Designing an antibody Fv against a Dabb family protein from Stappia

Target sequence: MYTHIVLLQLSGLDADFHSKTEALISELKEELPFVRSYAFVRNEARRSSGYDWAILSSFDTAADHERYQASRMHRRIQDFMERYIDGLIVCDAATAPAP

Starting Fv, heavy and light chains: VH: QVQLVQSGAEVKKPGSSVKVSCKASGGSIFWALIGWVRQAPGQGLEWVGSVILVYGETNYARKFQGRVTITADKSSNIAYMELTSLRFEDTAVYYCARLWVDFSGGGSTLSLTEEVVWGQGTTVTVSS VL: QSALTQPPSASGSPGQSVTISCTGTYNDVGGFKGLSWYQQHAGKVPKLMIFEVSKRPSGVPDRFSGSKSGNTASLTVSGLQAEDEADYYCSSLDAKTRVMVFGGGTKLTVL

Predicted complex (target, then binder):
Amino acid sequence: MYTHIVLLQLSGLDADFHSKTEALISELKEELPFVRSYAFVRNEARRSSGYDWAILSSFDTAADHERYQASRMHRRIQDFMERYIDGLIVCDAATAPAP
Amino acid sequence: QVQLVQSGAEVKKPGSSVKVSCKASGGSIFWALIGWVRQAPGQGLEWVGSVILVYGETNYARKFQGRVTITADKSSNIAYMELTSLRFEDTAVYYCARLWVDFSGGGSTLSLTEEVVWGQGTTVTVSS
Amino acid sequence: QSALTQPPSASGSPGQSVTISCTGTYNDVGGFKGLSWYQQHAGKVPKLMIFEVSKRPSGVPDRFSGSKSGNTASLTVSGLQAEDEADYYCSSLDAKTRVMVFGGGTKLTVL
């Protein structure tokens, strides 16, 4: 399993942000069935350093992660998120499958 | 289609500064590496430095450390390269390029993908 | 320490194959997947011919191929044509400094 985590500093969120994010994730799952999981979540940690949101995703292989990174859906998500992003940190790692 | 249009040619005296602009259209510079490459007359390609705007990261070739500043503006979609304390050997064509960056393999590998786009070049001439 | 070494020139006749080498340190060629080749005609902007060692962008003829062995990457131009006369540069990321490095360039002459 390959895990892709993006920690996000976001600002200027409008009323439609969350519903549009959910719609994009729905489309991602339909267009890219090889993606094991993909979620946009609030970072509940006290020690977030302003990275109050995250994308949590997983793939069967590093190659599937590369397919996602090269996809039109990835670019659409980037284009949508760009105006809200003040900063991001990425963690990519090979991980054991969840039990 | 992404296009990069650079500012016009400049003639400068030794010891002065030049600031070259690179405006992107048809795509954002926010997610990309914007690199600067120069080529002196009859010489090869030489990397000057880069900015990755989304990360707030700049990297300069050691030769230019202390004389170059590379910036970018998300809202205008323009990148800039400023070179100070100009010398005769800084006479060159200066290119900007927009590259797709793949950090897979532990985040230390950059690859040039087929999405590379070059600006038309800006001739900077340093003469007395 | 990052340097990519290319021969300064290469030549071939129409229809022949020519191989241009690009030799680096272990970190530049042997251990990295981001090596690219650029073609530049006189007075023109560089054009990407090969990326990720051996991949061709859309629109690049398959007579251009890339490979690597150890610390040496190679660009092979088969079925040489007059229009292939140009300068060719390899490039890669310096793993220590995280800046791009270009080889010195190879002038390919079609005889």

The starting design met the target where a helix bearing Gln78 and Glu82 runs through a loop at Ile85 into a strand at Leu88. Heavy CDR-H1 and framework Lys74 gathered around Glu82 and Ile85, while CDR-H2 covered Leu88. Binder residues are marked heavy or light and numbered sequentially along each chain; the others are the target's. Every structure and binding outcome here was computed, and none was measured.

Round 1 changed heavy Trp31 to Leu, heavy Val54 to Phe and light Lys33 to Arg. The tryptophan had lain against Gln78, Glu82, Ile85 and Leu88, hydrogen bonding to Glu82. The valine touched Leu88, and the lysine had no steady partner. These mutations brought a steep decline in predicted binding, and no reliable pose emerged. Losing the broad indole ring was a plausible cause.

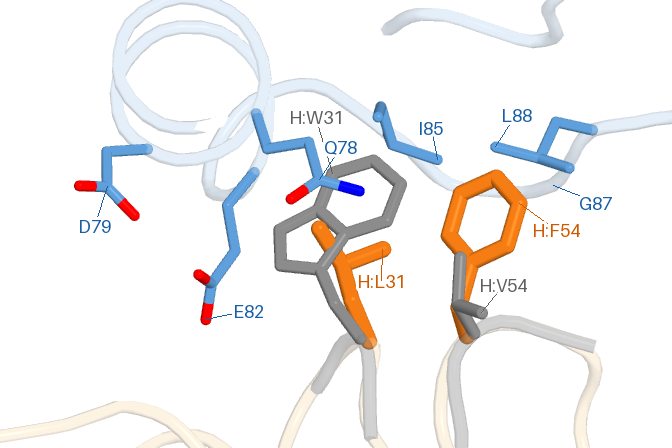
Heavy Trp31 to Leu and Val54 to Phe, overlaid on the earlier pose near Glu82 and Leu88, with old side chains gray, new ones orange and target residues blue. The close-ups each come from a single predicted structure, whose polar contacts are dashed; the text follows the consensus of the predictions, so the two can differ.

Round 2 took heavy Ser28 to Asp, Phe30 to Tyr and Ser104 to Ala. Ser28 had hydrogen bonded to Glu82, Phe30 rested on Glu82 and Ile85, and Ser104 grazed Glu66. The modelled association deteriorated sharply, leaving the pose uncertain. An aspartate beside Glu82 may have been repelled.

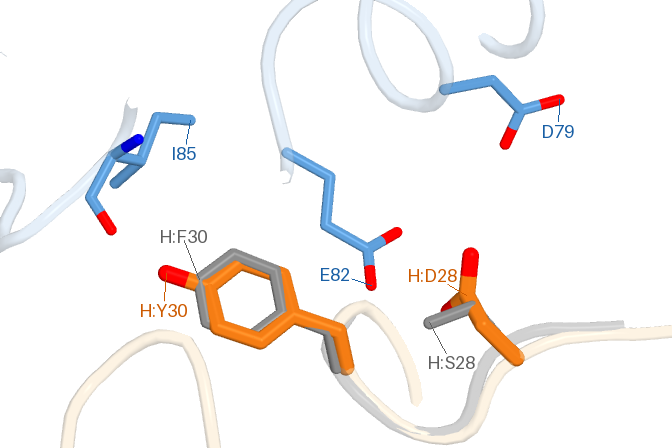
Heavy Ser28 to Asp and Phe30 to Tyr, overlaid on the earlier pose near Glu82 and Ile85.

Round 3 changed heavy Phe103 to Trp and Ser104 to Tyr in CDR-H3, where the phenylalanine had no steady contact and the serine only brushed Glu66. The short version was better predicted binding, and the variant became the incumbent. The pose shifted, with Tyr104 lying against Glu66 and Trp103 just reaching Gln69. The larger rings probably covered more of that helix, though their contributions were not separated.

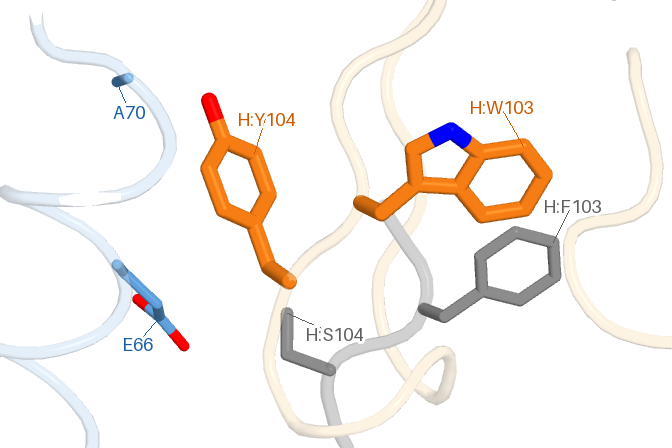
Heavy Phe103 to Trp and Ser104 to Tyr, with Glu66 and Ala70.

Round 4 combined heavy Trp31 to Phe, Trp100 to Gly and Thr113 to Ala. Trp31 still spanned Gln78 to Leu88, Trp100 leaned on Arg75, and Thr113 had no regular partner. Placed in the incumbent, these shifted predicted binding very unfavorably, with no dependable pose. Glycine may have left Arg75 uncovered and loosened the loop.

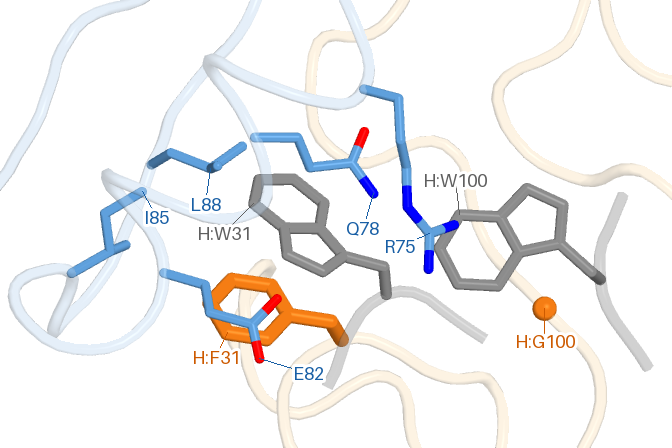
Heavy Trp31 to Phe and Trp100 to Gly, with Arg75, Gln78, Glu82 and Leu88.

Round 5 changed heavy Tyr55 to Ala, Gly105 to Asn and Glu115 to Lys. Tyr55 had covered Leu88, Gly105 skimmed Tyr2 and Glu66, and Glu115 formed a salt bridge with Arg75. Predicted affinity fell far, and the complex could not be placed with confidence. Reversing the charge opposite Arg75 and uncovering Leu88 were both likely costs.

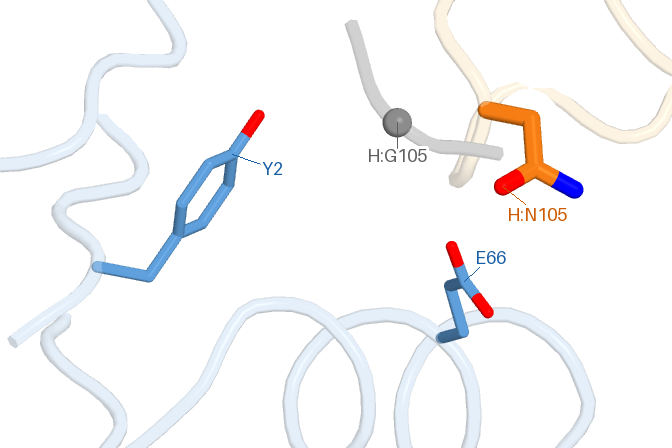
Heavy Gly105 to Asn, overlaid on the earlier pose near Tyr2 and Glu66.

Round 6 tried heavy Tyr55 to Gly, Tyr104 to Asp and Gly105 to Met, replacing the rings on Leu88 and Glu66 and the glycine near Tyr2. What followed was a decline in predicted binding. In a shifted pose, Gly55 held nothing, Asp104 met His4 and Gln69, and Met105 brushed Gln69, Val90 and Asp92. The salt bridge from heavy Glu115 to Arg75 vanished, and the new contacts apparently did not repay the losses.

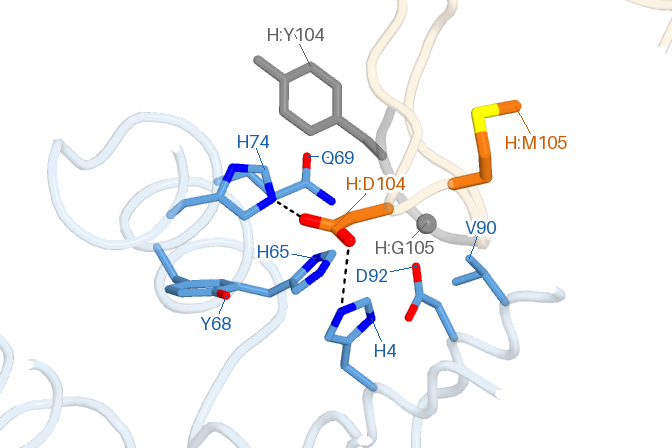
Heavy Tyr104 to Asp and Gly105 to Met near His4, Gln69 and Val90, with the old binder overlaid on the new pose.

Round 7 changed heavy Trp31 to Ile, Val54 to Gly and Tyr104 to Phe. The first two had shared Leu88, with Trp31 also reaching Gln78, Glu82 and Ile85, while Tyr104 lay on Glu66. The computed association weakened greatly and gave no trustworthy pose. As in round 1, altering 31 and 54 together may have spoiled the fit around Leu88.

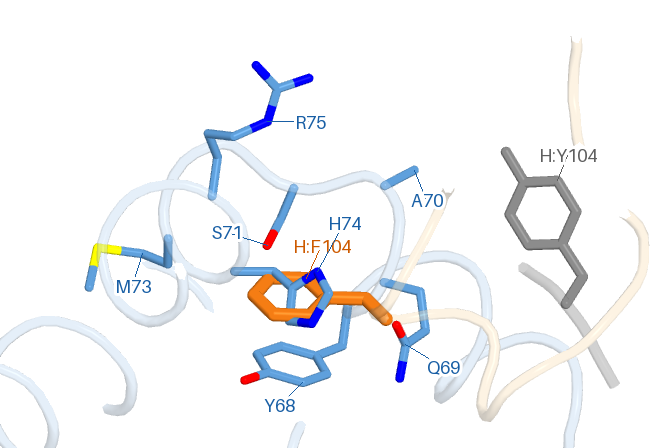
Heavy Tyr104 to Phe, overlaid on the earlier pose near Gln69, Ala70 and His74.

Round 8 took heavy Trp31 to Phe, Trp100 to Tyr and Asp102 to Leu. Trp31 had made its broad contact around Glu82, Trp100 rested on Arg75, and Asp102 had no steady partner. The upshot was better predicted binding, and all three mutations entered the incumbent. Phe31 kept only its packing with Gln78 and Glu82. Tyr100 stayed on Arg75 and added a hydrogen bond to Gln78, while Leu102 settled on Ala70, a natural partner for a nonpolar side chain. No single mutation could take the credit, but Phe31 was evidently tolerable, which pointed to Gly100 as the likelier problem in round 4.

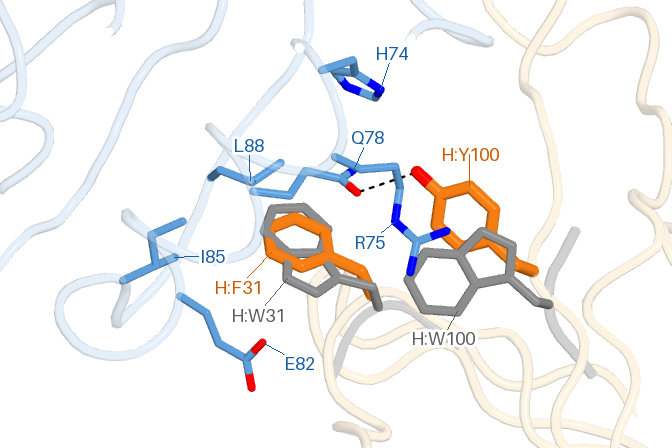
Heavy Trp31 to Phe and Trp100 to Tyr, with Arg75, Gln78 and Glu82.

Round 9 changed heavy Phe30 to Asn, Tyr104 to Met and Gly105 to Ile. These had respectively covered Glu82 and Ile85, lain on Glu66 and grazed Tyr2. In the incumbent, the set moved modelled binding strongly for the worse, and the pose became unreliable. Removing rings at both ends of the site could explain it, as could stiffening CDR-H3.

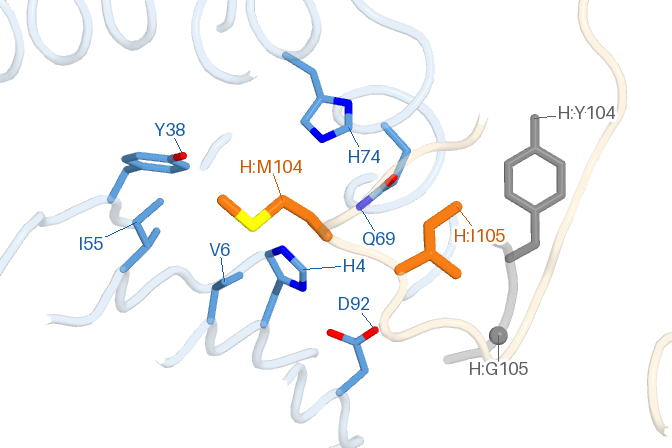
Heavy Tyr104 to Met and Gly105 to Ile, overlaid on the earlier pose near His4, Gln69 and His74.

Round 10 changed only heavy Tyr55, which sat against Leu88, to Leu. Predicted affinity fell. The leucine made just a glancing contact with Leu88, suggesting that hydrophobicity alone was not enough without the reach and flat face of the ring.

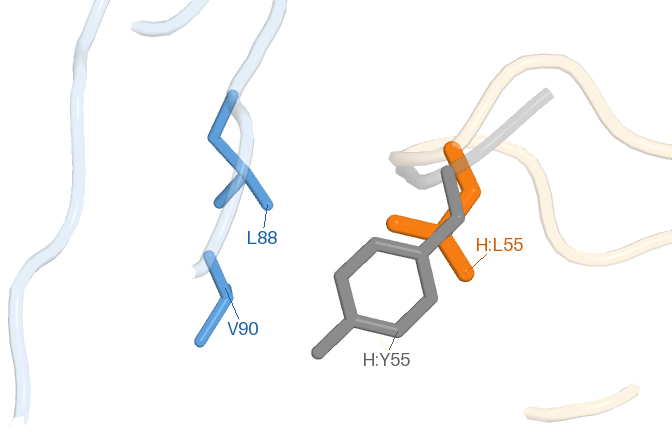
Heavy Tyr55 to Leu, with Leu88 and Val90.

Round 11 paired heavy Ser28 to Asp with Tyr104 to Leu, replacing a hydrogen bond donor to Glu82 and the ring on Glu66. The result was a large decline in predicted binding. Asp28 sat close to the like charge of Glu82, and the pose moved. Leu104 lodged among Val6, His74, Ile77 and Gln78, with backbone hydrogen bonds to His4 and Gln78. Heavy Phe30 and Lys74 turned toward Asp86, giving up packing and a backbone hydrogen bond at Glu82. Repulsion may have dislodged the binder there, and the many new contacts did not compensate.

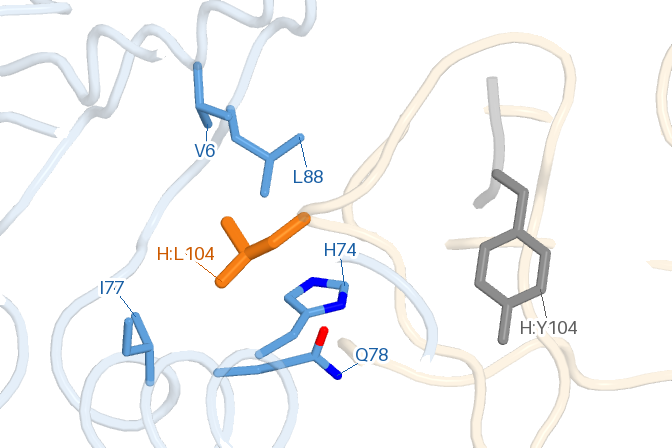
Heavy Tyr104 to Leu near Val6, His74 and Ile77, with the old binder overlaid on the new pose.

Round 12 changed heavy Tyr55, still on Leu88, to Arg. The modelled association deteriorated. Arg55 found no lasting partner, although heavy Gly106 gained a backbone hydrogen bond to Asp92. A flexible, charged side chain seemed a poor cover for a leucine.

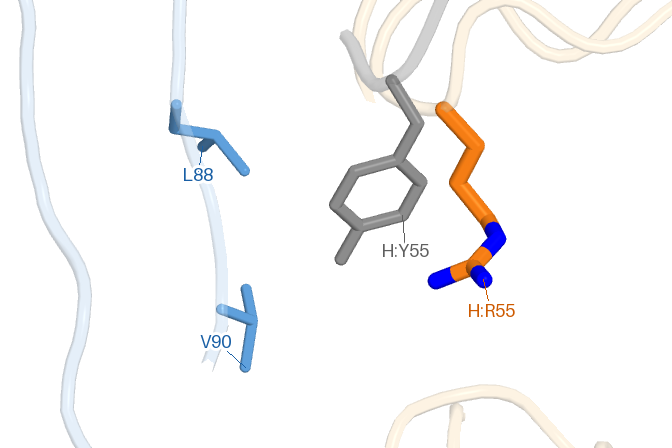
Heavy Tyr55 to Arg, with Leu88 and Val90.

Round 13 took heavy Ser28 to Arg, Phe30 to Lys and Tyr100 to Lys. The first two had engaged Glu82, Phe30 also touching Ile85, and Tyr100 held Arg75 and Gln78. In short, predicted binding was much worse, with no credible pose. Positive charge near Glu82 did not rescue a variant that lost two rings and probably put a lysine beside Arg75.

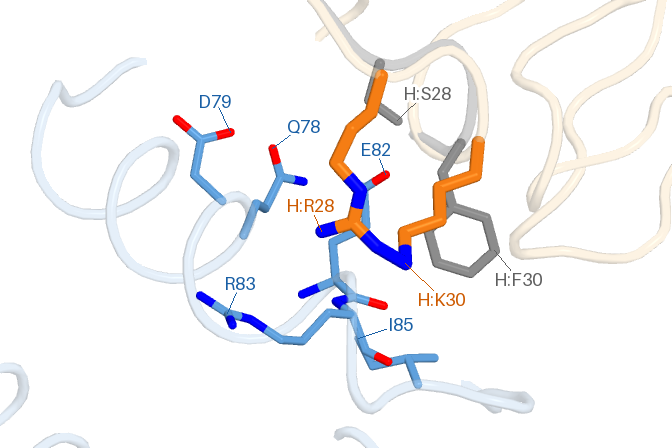
Heavy Ser28 to Arg and Phe30 to Lys, overlaid on the earlier pose near Glu82, Arg83 and Ile85.

Round 14 changed heavy Val54 to Pro, Leu102 to Ile and Gly106 to Glu. Val54 had touched Leu88, Leu102 touched Ala70, and the Gly106 backbone hydrogen bonded to Tyr2. Together they shifted computed binding very unfavorably. Pro54 still met Leu88 and Ile102 met Gln69 and Ala70, but Glu106 left Tyr2 for Ala62, and heavy Lys74 stopped packing against Glu82. The contacts did not fully explain so large a drop; backbone strain at 54 or 106 was possible.

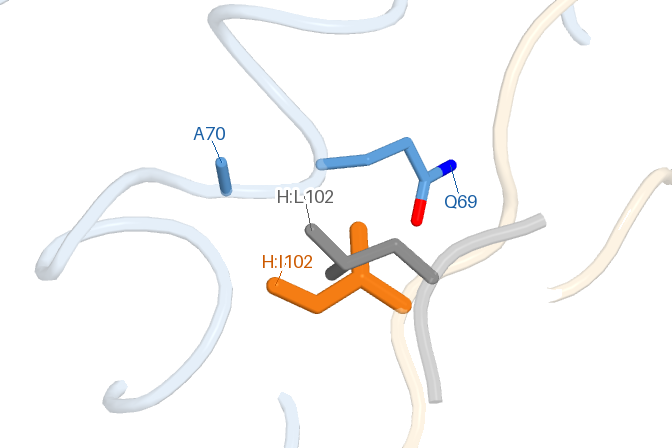
Heavy Leu102 to Ile, with Gln69 and Ala70.

Round 15 tried heavy Phe31 to Leu, heavy Val54 to Ala and light Lys33 to Leu. Phe31 had lain on Gln78 and Glu82, Val54 on Leu88, and the lysine just reached Glu66. Predicted affinity fell steeply, and no convincing pose remained. This echoed rounds 1 and 7, although an aliphatic residue at 31 was never tested without a change at 54.

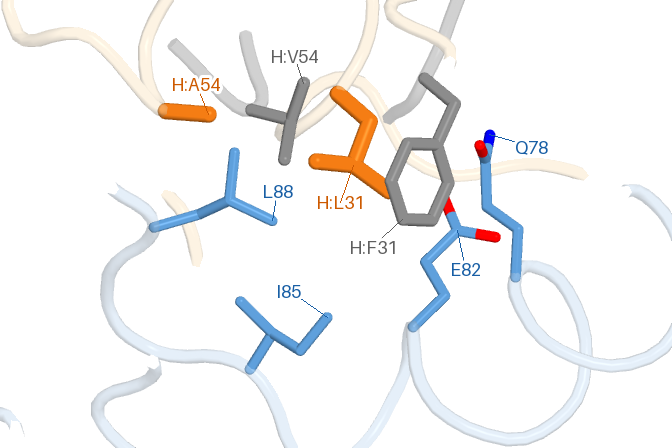
Heavy Phe31 to Leu and Val54 to Ala, with Gln78, Glu82 and Leu88.

Round 16 changed heavy Ser28 to Ala, Tyr55 to Phe and Tyr104 to Phe, removing hydroxyls from the residues contacting Glu82, Leu88 and Glu66. This produced a large decline in predicted binding. Phe55 stayed on Leu88, but the pose shifted, Ala28 had no partner and Phe104 only grazed Gln69. Heavy Phe30 and Lys74 both let go of Glu82. The hydroxyls at 28 and 104 may have helped hold the binder in register.

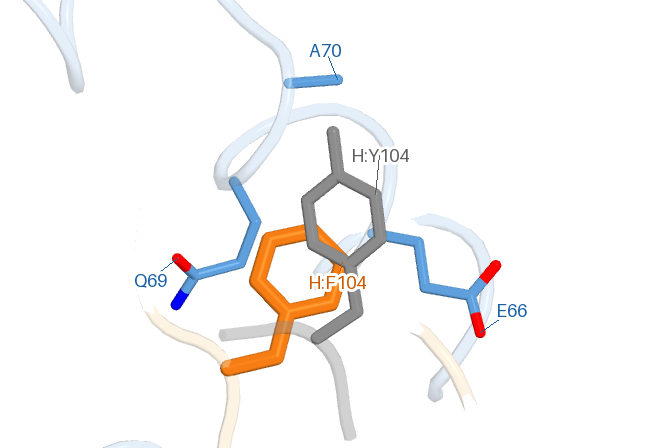
Heavy Tyr104 to Phe near Glu66, Gln69 and Ala70, with the old binder overlaid on the new pose.

Round 17 changed heavy Ala32, which had no steady contact, to Tyr. The modelled association improved, and Tyr32 joined the incumbent. It hydrogen bonded to Arg75, already held by heavy Tyr100 and Glu115. The longer side chain probably bridged a gap that alanine could not.

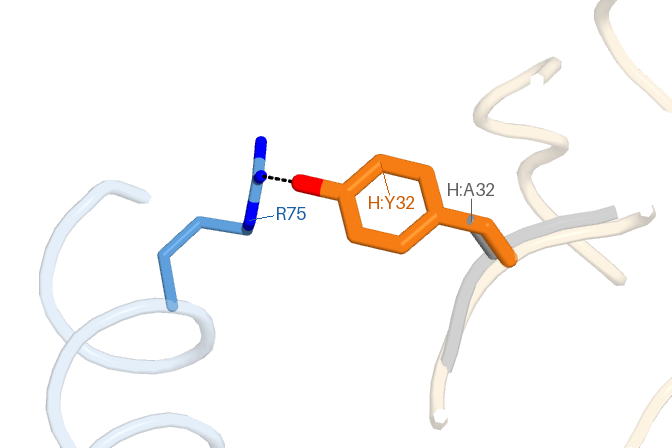
Heavy Ala32 to Tyr, with Arg75.

Round 18 changed heavy Glu115, the salt bridge partner of Arg75, to Thr. The short version was worse predicted binding. Thr115 still hydrogen bonded to Arg75, and heavy Tyr100 gained bonds to His74 and the Gln69 backbone, but heavy Tyr32 lost its bond to Arg75. The carboxylate likely supplied both charge attraction and a way of positioning the arginine.

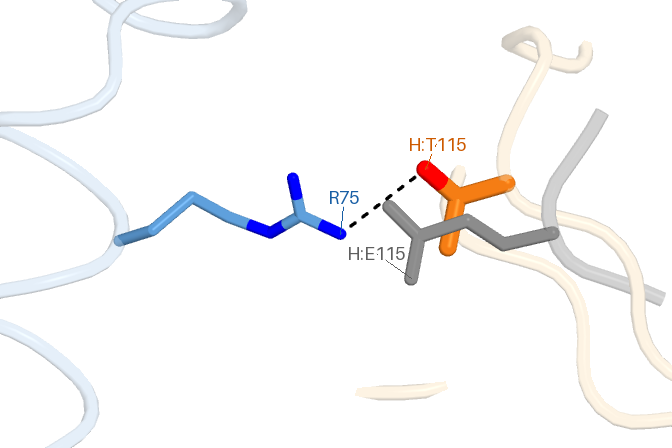
Heavy Glu115 to Thr, with Arg75.

The best design was that of round 17, predicted to bind far better than the start and with a confidently modelled interface. It carried heavy Phe31, Tyr32, Tyr100, Leu102, Trp103 and Tyr104, with the light chain unchanged.

Final sequence: VH: QVQLVQSGAEVKKPGSSVKVSCKASGGSIFFYLIGWVRQAPGQGLEWVGSVILVYGETNYARKFQGRVTITADKSSNIAYMELTSLRFEDTAVYYCARLYVLWYGGGSTLSLTEEVVWGQGTTVTVSS VL: QSALTQPPSASGSPGQSVTISCTGTYNDVGGFKGLSWYQQHAGKVPKLMIFEVSKRPSGVPDRFSGSKSGNTASLTVSGLQAEDEADYYCSSLDAKTRVMVFGGGTKLTVL

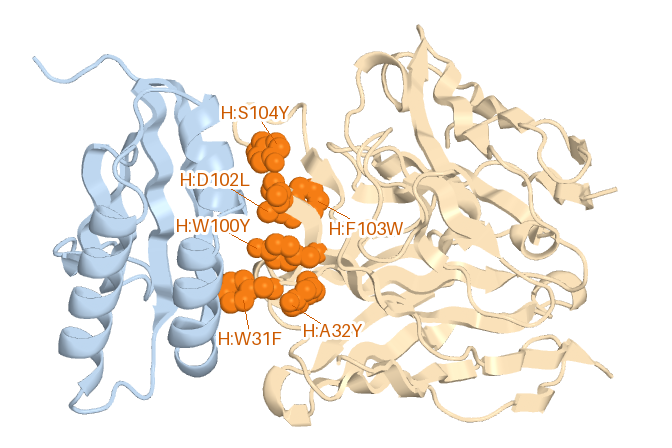
The final complex, with the target pale blue, the binder pale orange and side chains that differ from the start as orange spheres.

The predictions favored a binder whose heavy chain surrounded Arg75 with an acid at 115, a hydrogen bonding tyrosine at 32, and a tyrosine at 100 that also reached Gln78. At Leu88 they favored Tyr55 beside Val54. Around Glu82 and Ile85 they favored a small hydroxyl at 28, rings at 30 and 31, and the retained framework Lys74. In CDR-H3, they favored Leu102 against Gln69 and Ala70, Tyr104 against Glu66, and glycines at 105 and 106 near Tyr2. The evidence was firmest for 32, 55 and 115, which were changed singly.

The predictions disfavored leucine or arginine at 55 and loss of the charge at 115. On grouped evidence, they also disfavored an acid facing Glu82, lysines facing Arg75 and aliphatic replacements for the interface rings. New contacts did not help when they came with a loosened hold on Glu82 or Arg75.